Biochemist: The target is an SRPBCC family protein, and the binder is a 92-residue minibinder.

Target sequence: MAVLNVHERWIPATPEQVGALIDALAGDDDPLWPYPAWPRMRFDQGLRVGSRGGHGPIGYTVAAYVPGQWVRFRFSAPRGFEGFHEFTVESDEPGSTVLRHVIAMRLHGTARFAWPLVFRWLHDTLIEDCLNRALHAFRPDDGDHRKMTAHVRMLRRLTSQTAARGEAAGGGAGISSGPGRG

Starting binder: MKAKEYEFEVRIGDDGVEIRLVDATAPVEEEFLRMLREGLRKMKRENLPYVEVENEDSIVTIMYIDPERGLFVVIVTDRSGVQLAKAKLRLV

Computed backbone of the complex, before any changes:
Amino acid sequence: MAVLNVHERWIPATPEQVGALIDALAGDDDPLWPYPAWPRMRFDQGLRVGSRGGHGPIGYTVAAYVPGQWVRFRFSAPRGFEGFHEFTVESDEPGSTVLRHVIAMRLHGTARFAWPLVFRWLHDTLIEDCLNRALHAFRPDDGDHRKMTAHVRMLRRLTSQTAARGEAAGGGAGISSGPGRG
Amino acid sequence: MKAKEYEFEVRIGDDGVEIRLVDATAPVEEEFLRMLREGLRKMKRENLPYVEVENEDSIVTIMYIDPERGLFVVIVTDRSGVQLAKAKLRLV
């Protein structure tokens, strides 16, 4: 099963300013990854190609890194996730920069059920938290980052206790319901 | 880093892929066009939202990021992960 999952946010900042958020990923003062609400992202050699790391039950290696522009992480766990996730920065117009997160992968075995029933819901919430943090780094907080539902809280608890099982997660918001800015 | 940048319009039919250059920061290499056509044909044939096309030196990743607008994003790396090029494709 092939998956392309895309999240985008328009950020009122320069490409250099937004790209600096990518460069700070997995560091001690990570401004982009939403720790402690979510498991910390860490790597054994920082954002160096070949570095191994991940967050919580999700493992990956740094497959590509262009400072200030792009970082790609290739999945190494859980079993059956074949592909990558990445952050990119793209110029839009003066004063506007697109921050995009992509998962591109093929799912094998039980991962074909774990993704749509559990991991996609957790992922979509986590990445929107990342994008909200990116936006708020250049704008004051207006409360939009409070989209964690009882449903997502339950899924987080279950996945932290056991391997992701196909529990009743309901219909997916597979595509971002964002305004399609871009 | 200065990756080569391209913008193309593409038409994907049952009998082939047509690619038209809109803008570029570097000359367009024929091997790049060959890999784009191969990837786009595979995406159409297999109904894939993305594809990776490889040769000995590089990997071309084609992602159908916005189906409503007919937009693709393409990233080209060497096999060690260095970005060589990026492109946008638009269905026409």

Where do they meet?

Structural biologist: Mainly on the target's beta strands, which present hydrophobic side chains such as Leu4, Val6, Trp70 and Phe84 alongside charged ones such as Arg72, Arg74 and Glu90. All the structures and binding outcomes here are computed, not measured. Each variant is compared with the baseline, the best design up to that point.

Biochemist: What is your verdict on Lys88Ile in the binder: a help, a hindrance, or neither?

Structural biologist: A large hindrance to predicted binding. Lys88, on the binder's sixth strand, lies against target Glu90 and forms a salt bridge with it. Uncharged isoleucine keeps no consistent contact, the binder shifts, and its Tyr50 loses a hydrogen bond to the backbone of target Met105. The cost could come from that wider movement as well as the local loss. Lys88 stays.

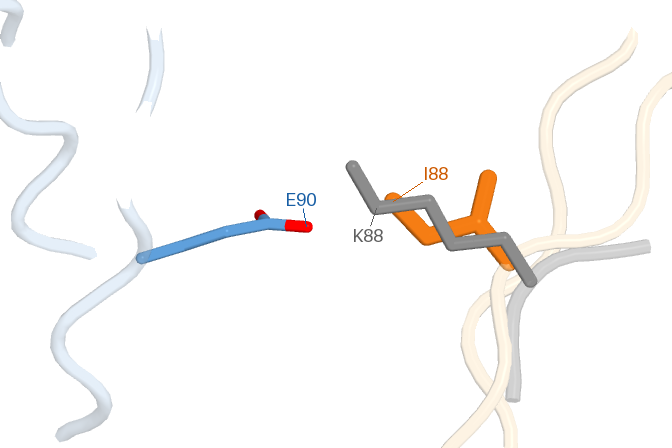
Binder edit Lys88Ile beside target Glu90, with the old side chain gray, the new one orange and the target residue blue. Only one of the repeated predictions is pictured each time, with dashes for its possible hydrogen bonds; the description keeps to bonds found in a majority of the models.

Biochemist: How would you characterise the effect of Ile65Met?

Structural biologist: Very unfavourable: predicted binding suffers badly. Ile65, on the binder's fourth strand, rests against target Val6. With methionine, the binder has no reliable placement on the target. Both residues are hydrophobic, so the compact, branched shape of isoleucine may matter.

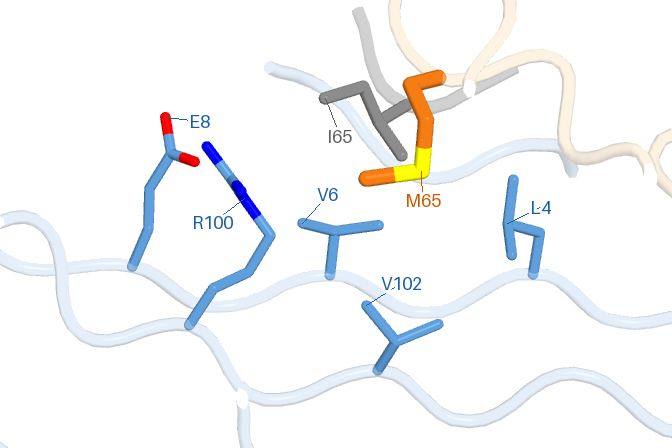
Ile65Met with target Leu4, Val6, Glu8, Arg100 and Val102.

Biochemist: Does Glu52Phe tighten or loosen the modelled complex?

Structural biologist: It loosens the modelled complex. Glu52, on the binder's third strand, forms a salt bridge with target Arg74. Phenylalanine gives that up to lean on target Phe84, and the aromatic contact apparently fails to repay the lost charge pairing.

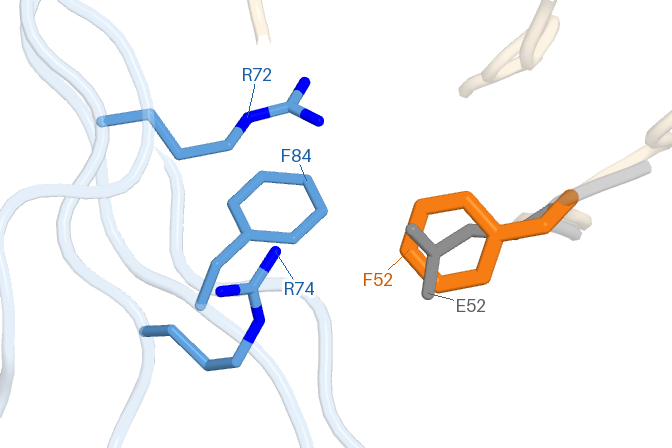
Glu52Phe with target Arg72, Arg74 and Phe84.

Biochemist: If Ile65Leu goes into the binder, is the complex more or less stable?

Structural biologist: Far less stable, by prediction. Where isoleucine meets target Val6, leucine leaves the whole binding arrangement uncertain. The two are isomers, so size is not the issue. Like methionine, leucine lacks a branch at the beta carbon, which may serve both the strand and its fit to the target.

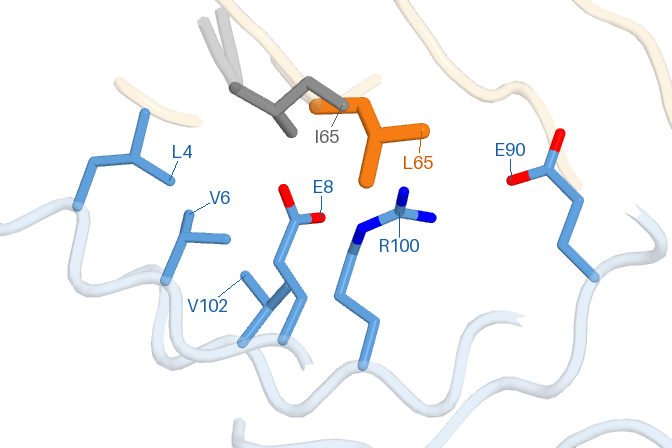
Ile65Leu with target Leu4, Val6, Glu8, Glu90, Arg100 and Val102.

Biochemist: Is the Ser80Asp variant worse at binding than the baseline?

Structural biologist: Yes, it is predicted to be worse. Ser80 sits in a binder loop and only grazes target Val49 and Ala63, as does aspartate. The edit adds a negative charge, but the contacts do not explain the result.

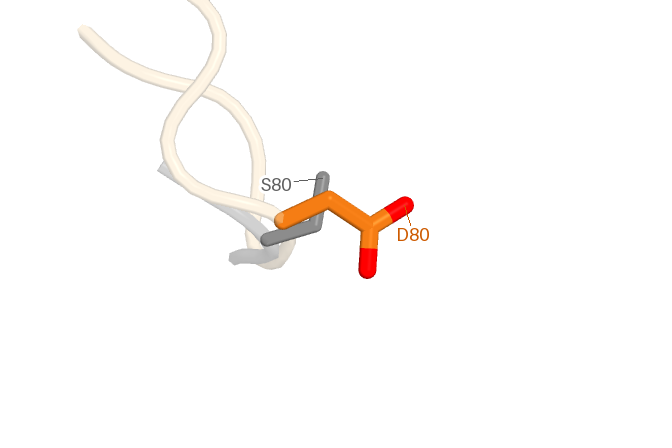
Ser80Asp, with no target residue close enough to be drawn.

Biochemist: Is Tyr50Ile a help, a hindrance, or neither?

Structural biologist: A major hindrance in the model. Tyr50, on the binder's third strand, lies against target Val3, Ala104 and Met105, and hydrogen-bonds to the backbone of Met105 and Arg106. The isoleucine variant yields no trustworthy complex. Its short aliphatic side chain probably cannot replace a broad ring with a polar tip.

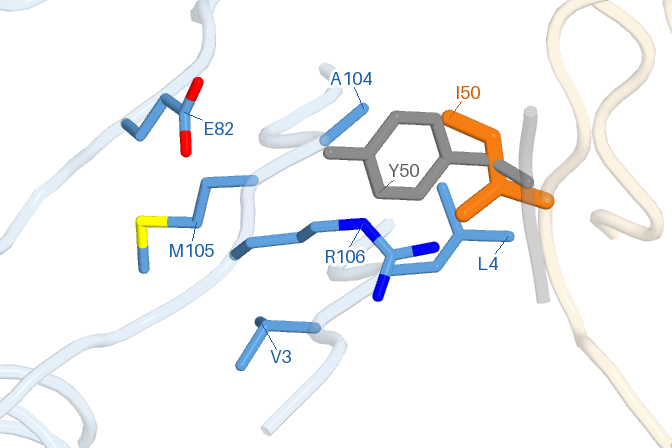
Tyr50Ile with target Val3, Leu4, Glu82, Ala104, Met105 and Arg106.

Biochemist: Characterise the effect of Met63Phe on binding.

Structural biologist: Strongly unfavourable, according to the prediction. Met63, on the binder's fourth strand, nestles against target Leu4 and Phe84. With phenylalanine, the binder finds no convincing position. A rigid ring may be harder to accommodate there than a flexible chain.

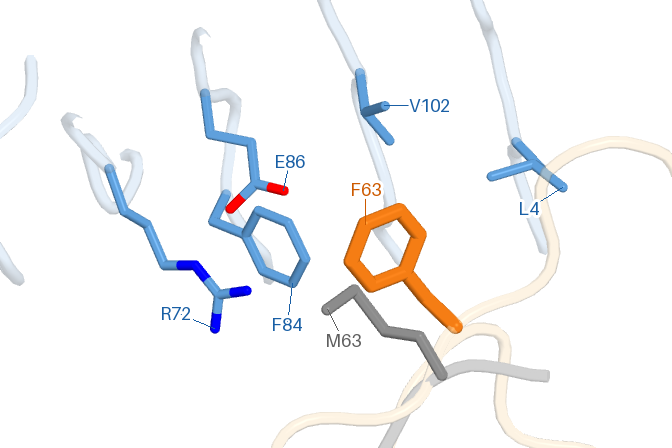
Met63Phe with target Leu4, Arg72, Phe84, Glu86 and Val102.

Biochemist: Does Glu52Trp tighten or loosen the complex?

Structural biologist: It is predicted to loosen it. The salt bridge to target Arg74 disappears and the binder moves. Tryptophan instead touches Pro179 and Gly180 near the target's C terminus, with a hydrogen bond to the Pro179 backbone. Both aromatic replacements find new contacts yet fare worse, suggesting that the charge pair is worth more.

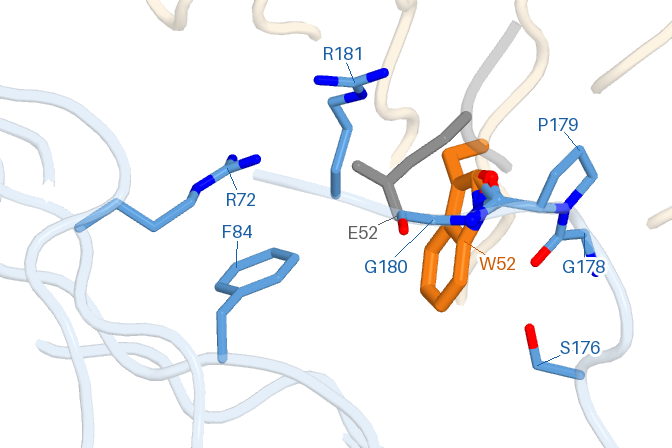
Glu52Trp with target Arg72, Phe84, Ser176, Gly178, Pro179, Gly180 and Arg181.

Biochemist: Would Val73Ala make the complex more or less stable?

Structural biologist: Much less stable, as computed. Val73, on the binder's fifth strand, only brushes target Arg100, yet with alanine no dependable binding arrangement emerges. So faint a contact hardly explains that. Valine may support the binder's own fold, since it favours strands and fills more space. The starting design remains the baseline.

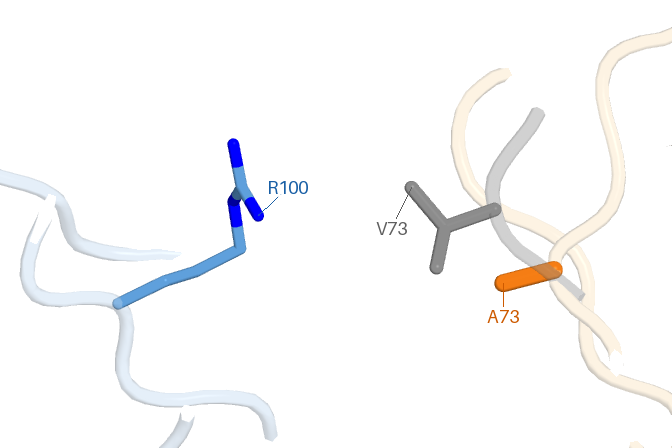
Val73Ala with target Arg100.

Biochemist: Is the Tyr50Trp variant worse at binding than the baseline?

Structural biologist: No, it is predicted to be far better, and it becomes the baseline. Tyrosine hydrogen-bonds to the target backbone at Met105 and Arg106, whereas tryptophan does so at Val3 and Met105. It still lies against target Ala104 and Met105, and trades packing against Val3 for Leu4 and Arg106. Binder Ile65 also gains contact with target Arg100. The larger indole plausibly covers this patch more fully while still offering a polar group, which isoleucine cannot do.

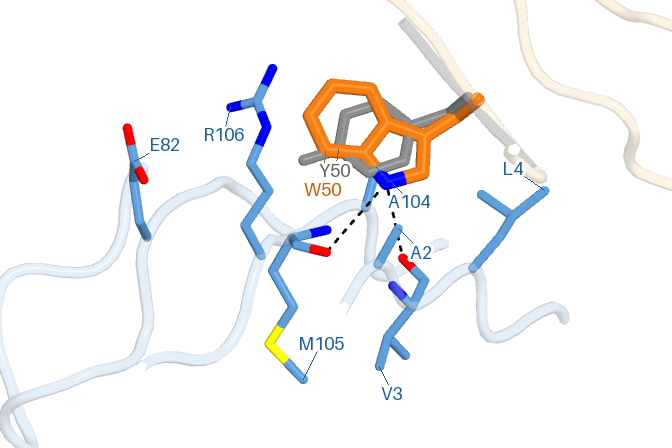
Tyr50Trp with target Ala2, Val3, Leu4, Glu82, Ala104, Met105 and Arg106.

Biochemist: With Trp50 in place, what is your verdict on Thr77Arg?

Structural biologist: A hindrance to predicted binding. Either residue, on the binder's fifth strand, touches target Trp70, but with arginine the binder repositions. Binder Trp50 gains contact with target Phe84, binder Met63 reaches target Val102, and binder Glu52 forms a salt bridge with target Arg72. Meanwhile, Trp50 loses its packing and hydrogen bond with target Met105, and binder Thr61 leaves Phe84. Those losses seem to outweigh the gains, so Thr77 stays.

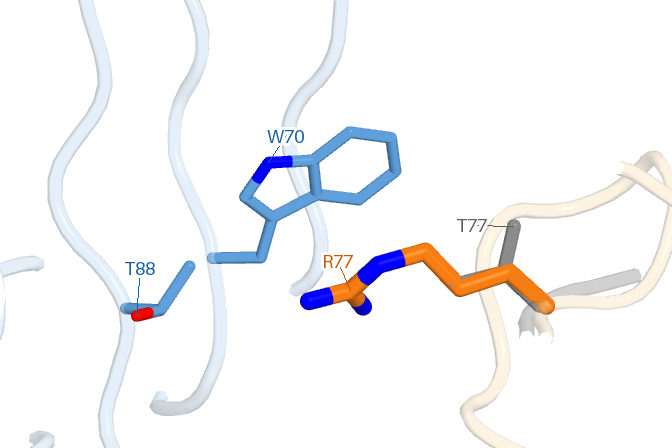
Thr77Arg with target Trp70 and Thr88, the old binder laid onto the new pose.

Biochemist: How would you characterise Ile75Thr?

Structural biologist: Favourable: predicted binding improves. Ile75, on the binder's fifth strand, rests on target Trp70. Threonine preserves that contact and adds a hydrogen bond to target Arg72. It is beta-branched like isoleucine but carries a hydroxyl, which probably suits a spot bordered by both a ring and a charge. The baseline now carries Trp50 and Thr75.

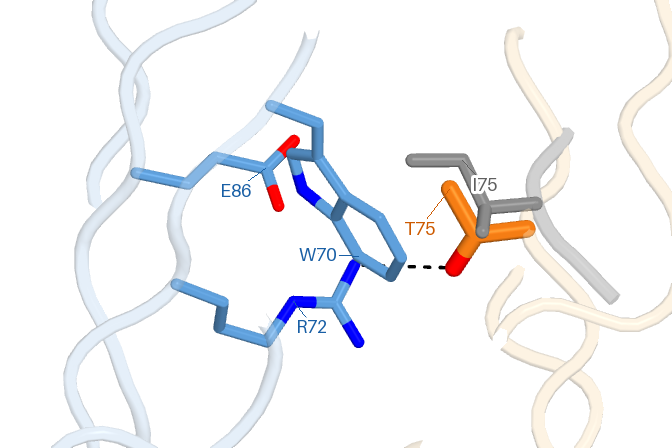
Ile75Thr with target Trp70, Arg72 and Glu86.

Biochemist: In the model, does Pro49Ile tighten or loosen the complex?

Structural biologist: It loosens the modelled complex. Pro49, in a binder loop, sits against target Ala2 and Leu4. Isoleucine keeps those and adds target Val3, but neighbouring binder Trp50 loses its contact with Leu4. Proline's constrained backbone may help position the tryptophan, and it is retained.

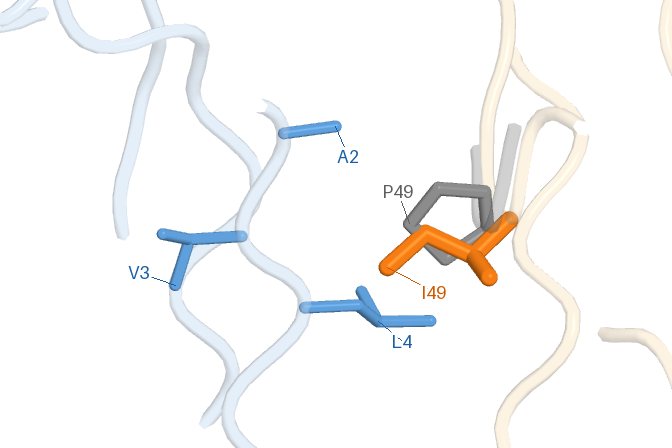
Pro49Ile with target Ala2, Val3 and Leu4.

Biochemist: If Met63Phe goes into this baseline, is the complex more or less stable?

Structural biologist: Less stable, by prediction. This time there is an interpretable complex: the ring keeps methionine's contacts with target Leu4 and Phe84 and also reaches Val102 and Ala104. However, binder Thr61 loses its hydrogen bond to target Arg72. The ring's bulk may disturb its neighbours, which would fit methionine being preferred in both backgrounds.

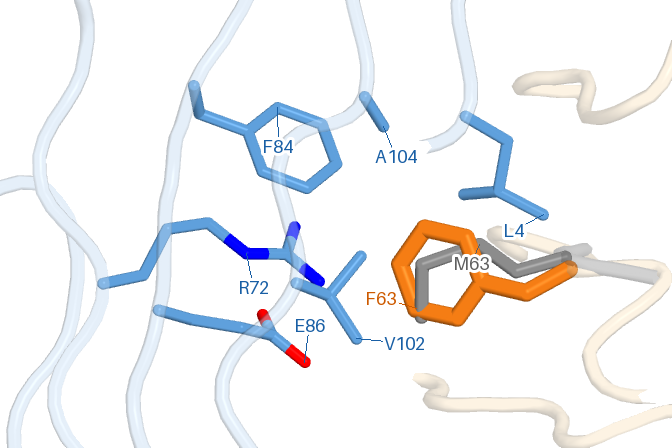
Met63Phe with target Leu4, Arg72, Phe84, Glu86, Val102 and Ala104.

Biochemist: Is the Ser80Ile variant worse at binding than the baseline?

Structural biologist: No, it is predicted to be about equivalent. Like serine, isoleucine in this binder loop only skims target Val49 and Ala63, so its hydrophobic bulk seems to find little use. The earlier aspartate penalty may therefore concern charge more than size. Ser80 stays.

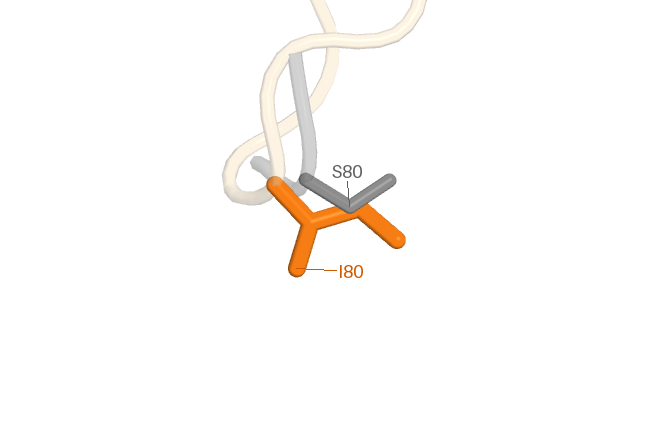
Ser80Ile, with no target residue near enough to be drawn.

Biochemist: Is Lys88Met a help, a hindrance, or neither?

Structural biologist: Neither, really, in the model. Lysine's packing and salt bridge with target Glu90 give way to a glancing contact, so that bridge appears dispensable here. Isoleucine's large penalty may reflect its branched shape, whereas methionine is long and flexible like lysine. The baselines differ, though, so that comparison is uncertain. Lys88 is kept.

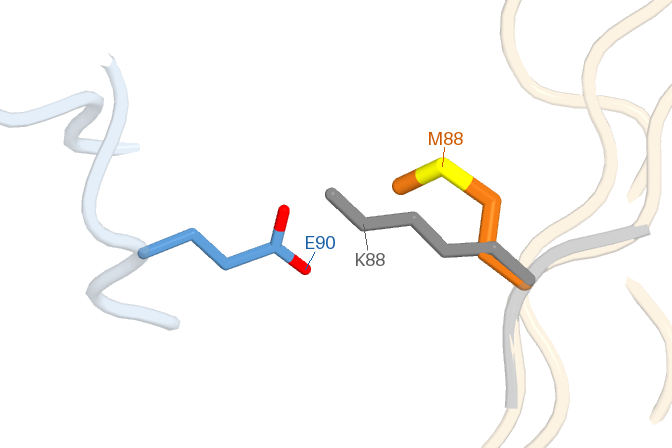
Lys88Met with target Glu90.

Biochemist: Characterise the effect of Gln83Glu.

Structural biologist: Neutral: predicted binding is essentially unaltered. In this binder loop, glutamine and glutamate both lie against target Val66 and Trp70, probably because their shapes are so similar. Binder Lys86 gains a hydrogen bond to target Gln69 without evident benefit, and the baseline keeps Gln83.

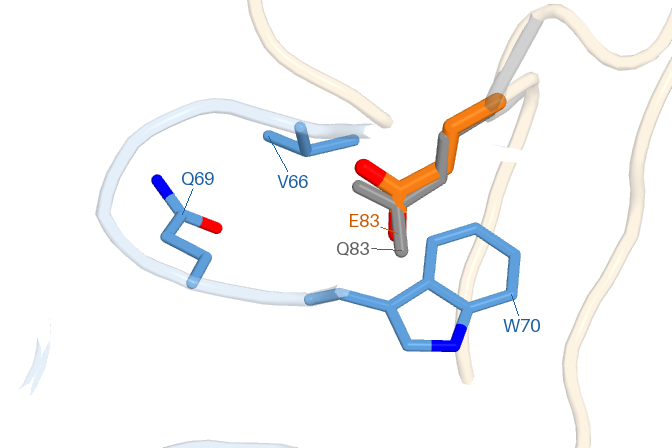
Gln83Glu with target Val66, Gln69 and Trp70.

Biochemist: Which design is best overall?

Structural biologist: The one carrying Tyr50Trp and Ile75Thr. It is predicted to bind far better than the start, and its interface is modelled with confidence.

Final binder: MKAKEYEFEVRIGDDGVEIRLVDATAPVEEEFLRMLREGLRKMKRENLPWVEVENEDSIVTIMYIDPERGLFVVTVTDRSGVQLAKAKLRLV

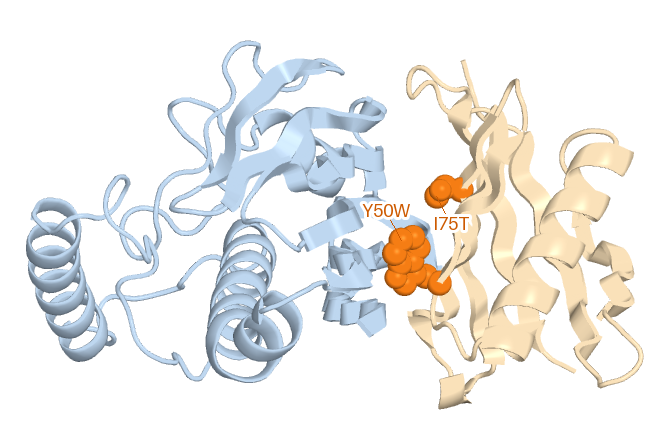
The whole final complex, with the target pale blue, the binder pale orange and the changed side chains, Trp50 and Thr75, as orange spheres.

Biochemist: So what does this target want from a binder?

Structural biologist: The predictions favour a large aromatic able to hydrogen-bond at binder position 50, with tryptophan the best of those tried, lying against target Leu4, Ala104 and Met105. Around it they favour particular hydrophobic shapes on the binder: proline at 49, flexible methionine at 63 against target Leu4 and Phe84, and beta-branched isoleucine at 65 against target Val6 and Arg100.

For target Arg74 and Arg72, they favour polar partners: binder Glu52 for the former, and Thr75 for the latter, joined by Thr61, which no variant tests. Binder Thr75, Thr77 and Gln83 cover target Trp70. Binder Val73 is worth keeping despite its faint contact, while isoleucine at 80, glutamate at 83 and methionine at 88 are each tolerated without gain.

On the binder, the predictions disfavour aromatics at 52 or 63, isoleucine at 49, 50 or 88, leucine or methionine at 65, alanine at 73, arginine at 77 and aspartate at 80. Above all, they favour side chains that add to the interface while preserving the hold of binder Trp50 and the polar links to target Arg72 and Arg74.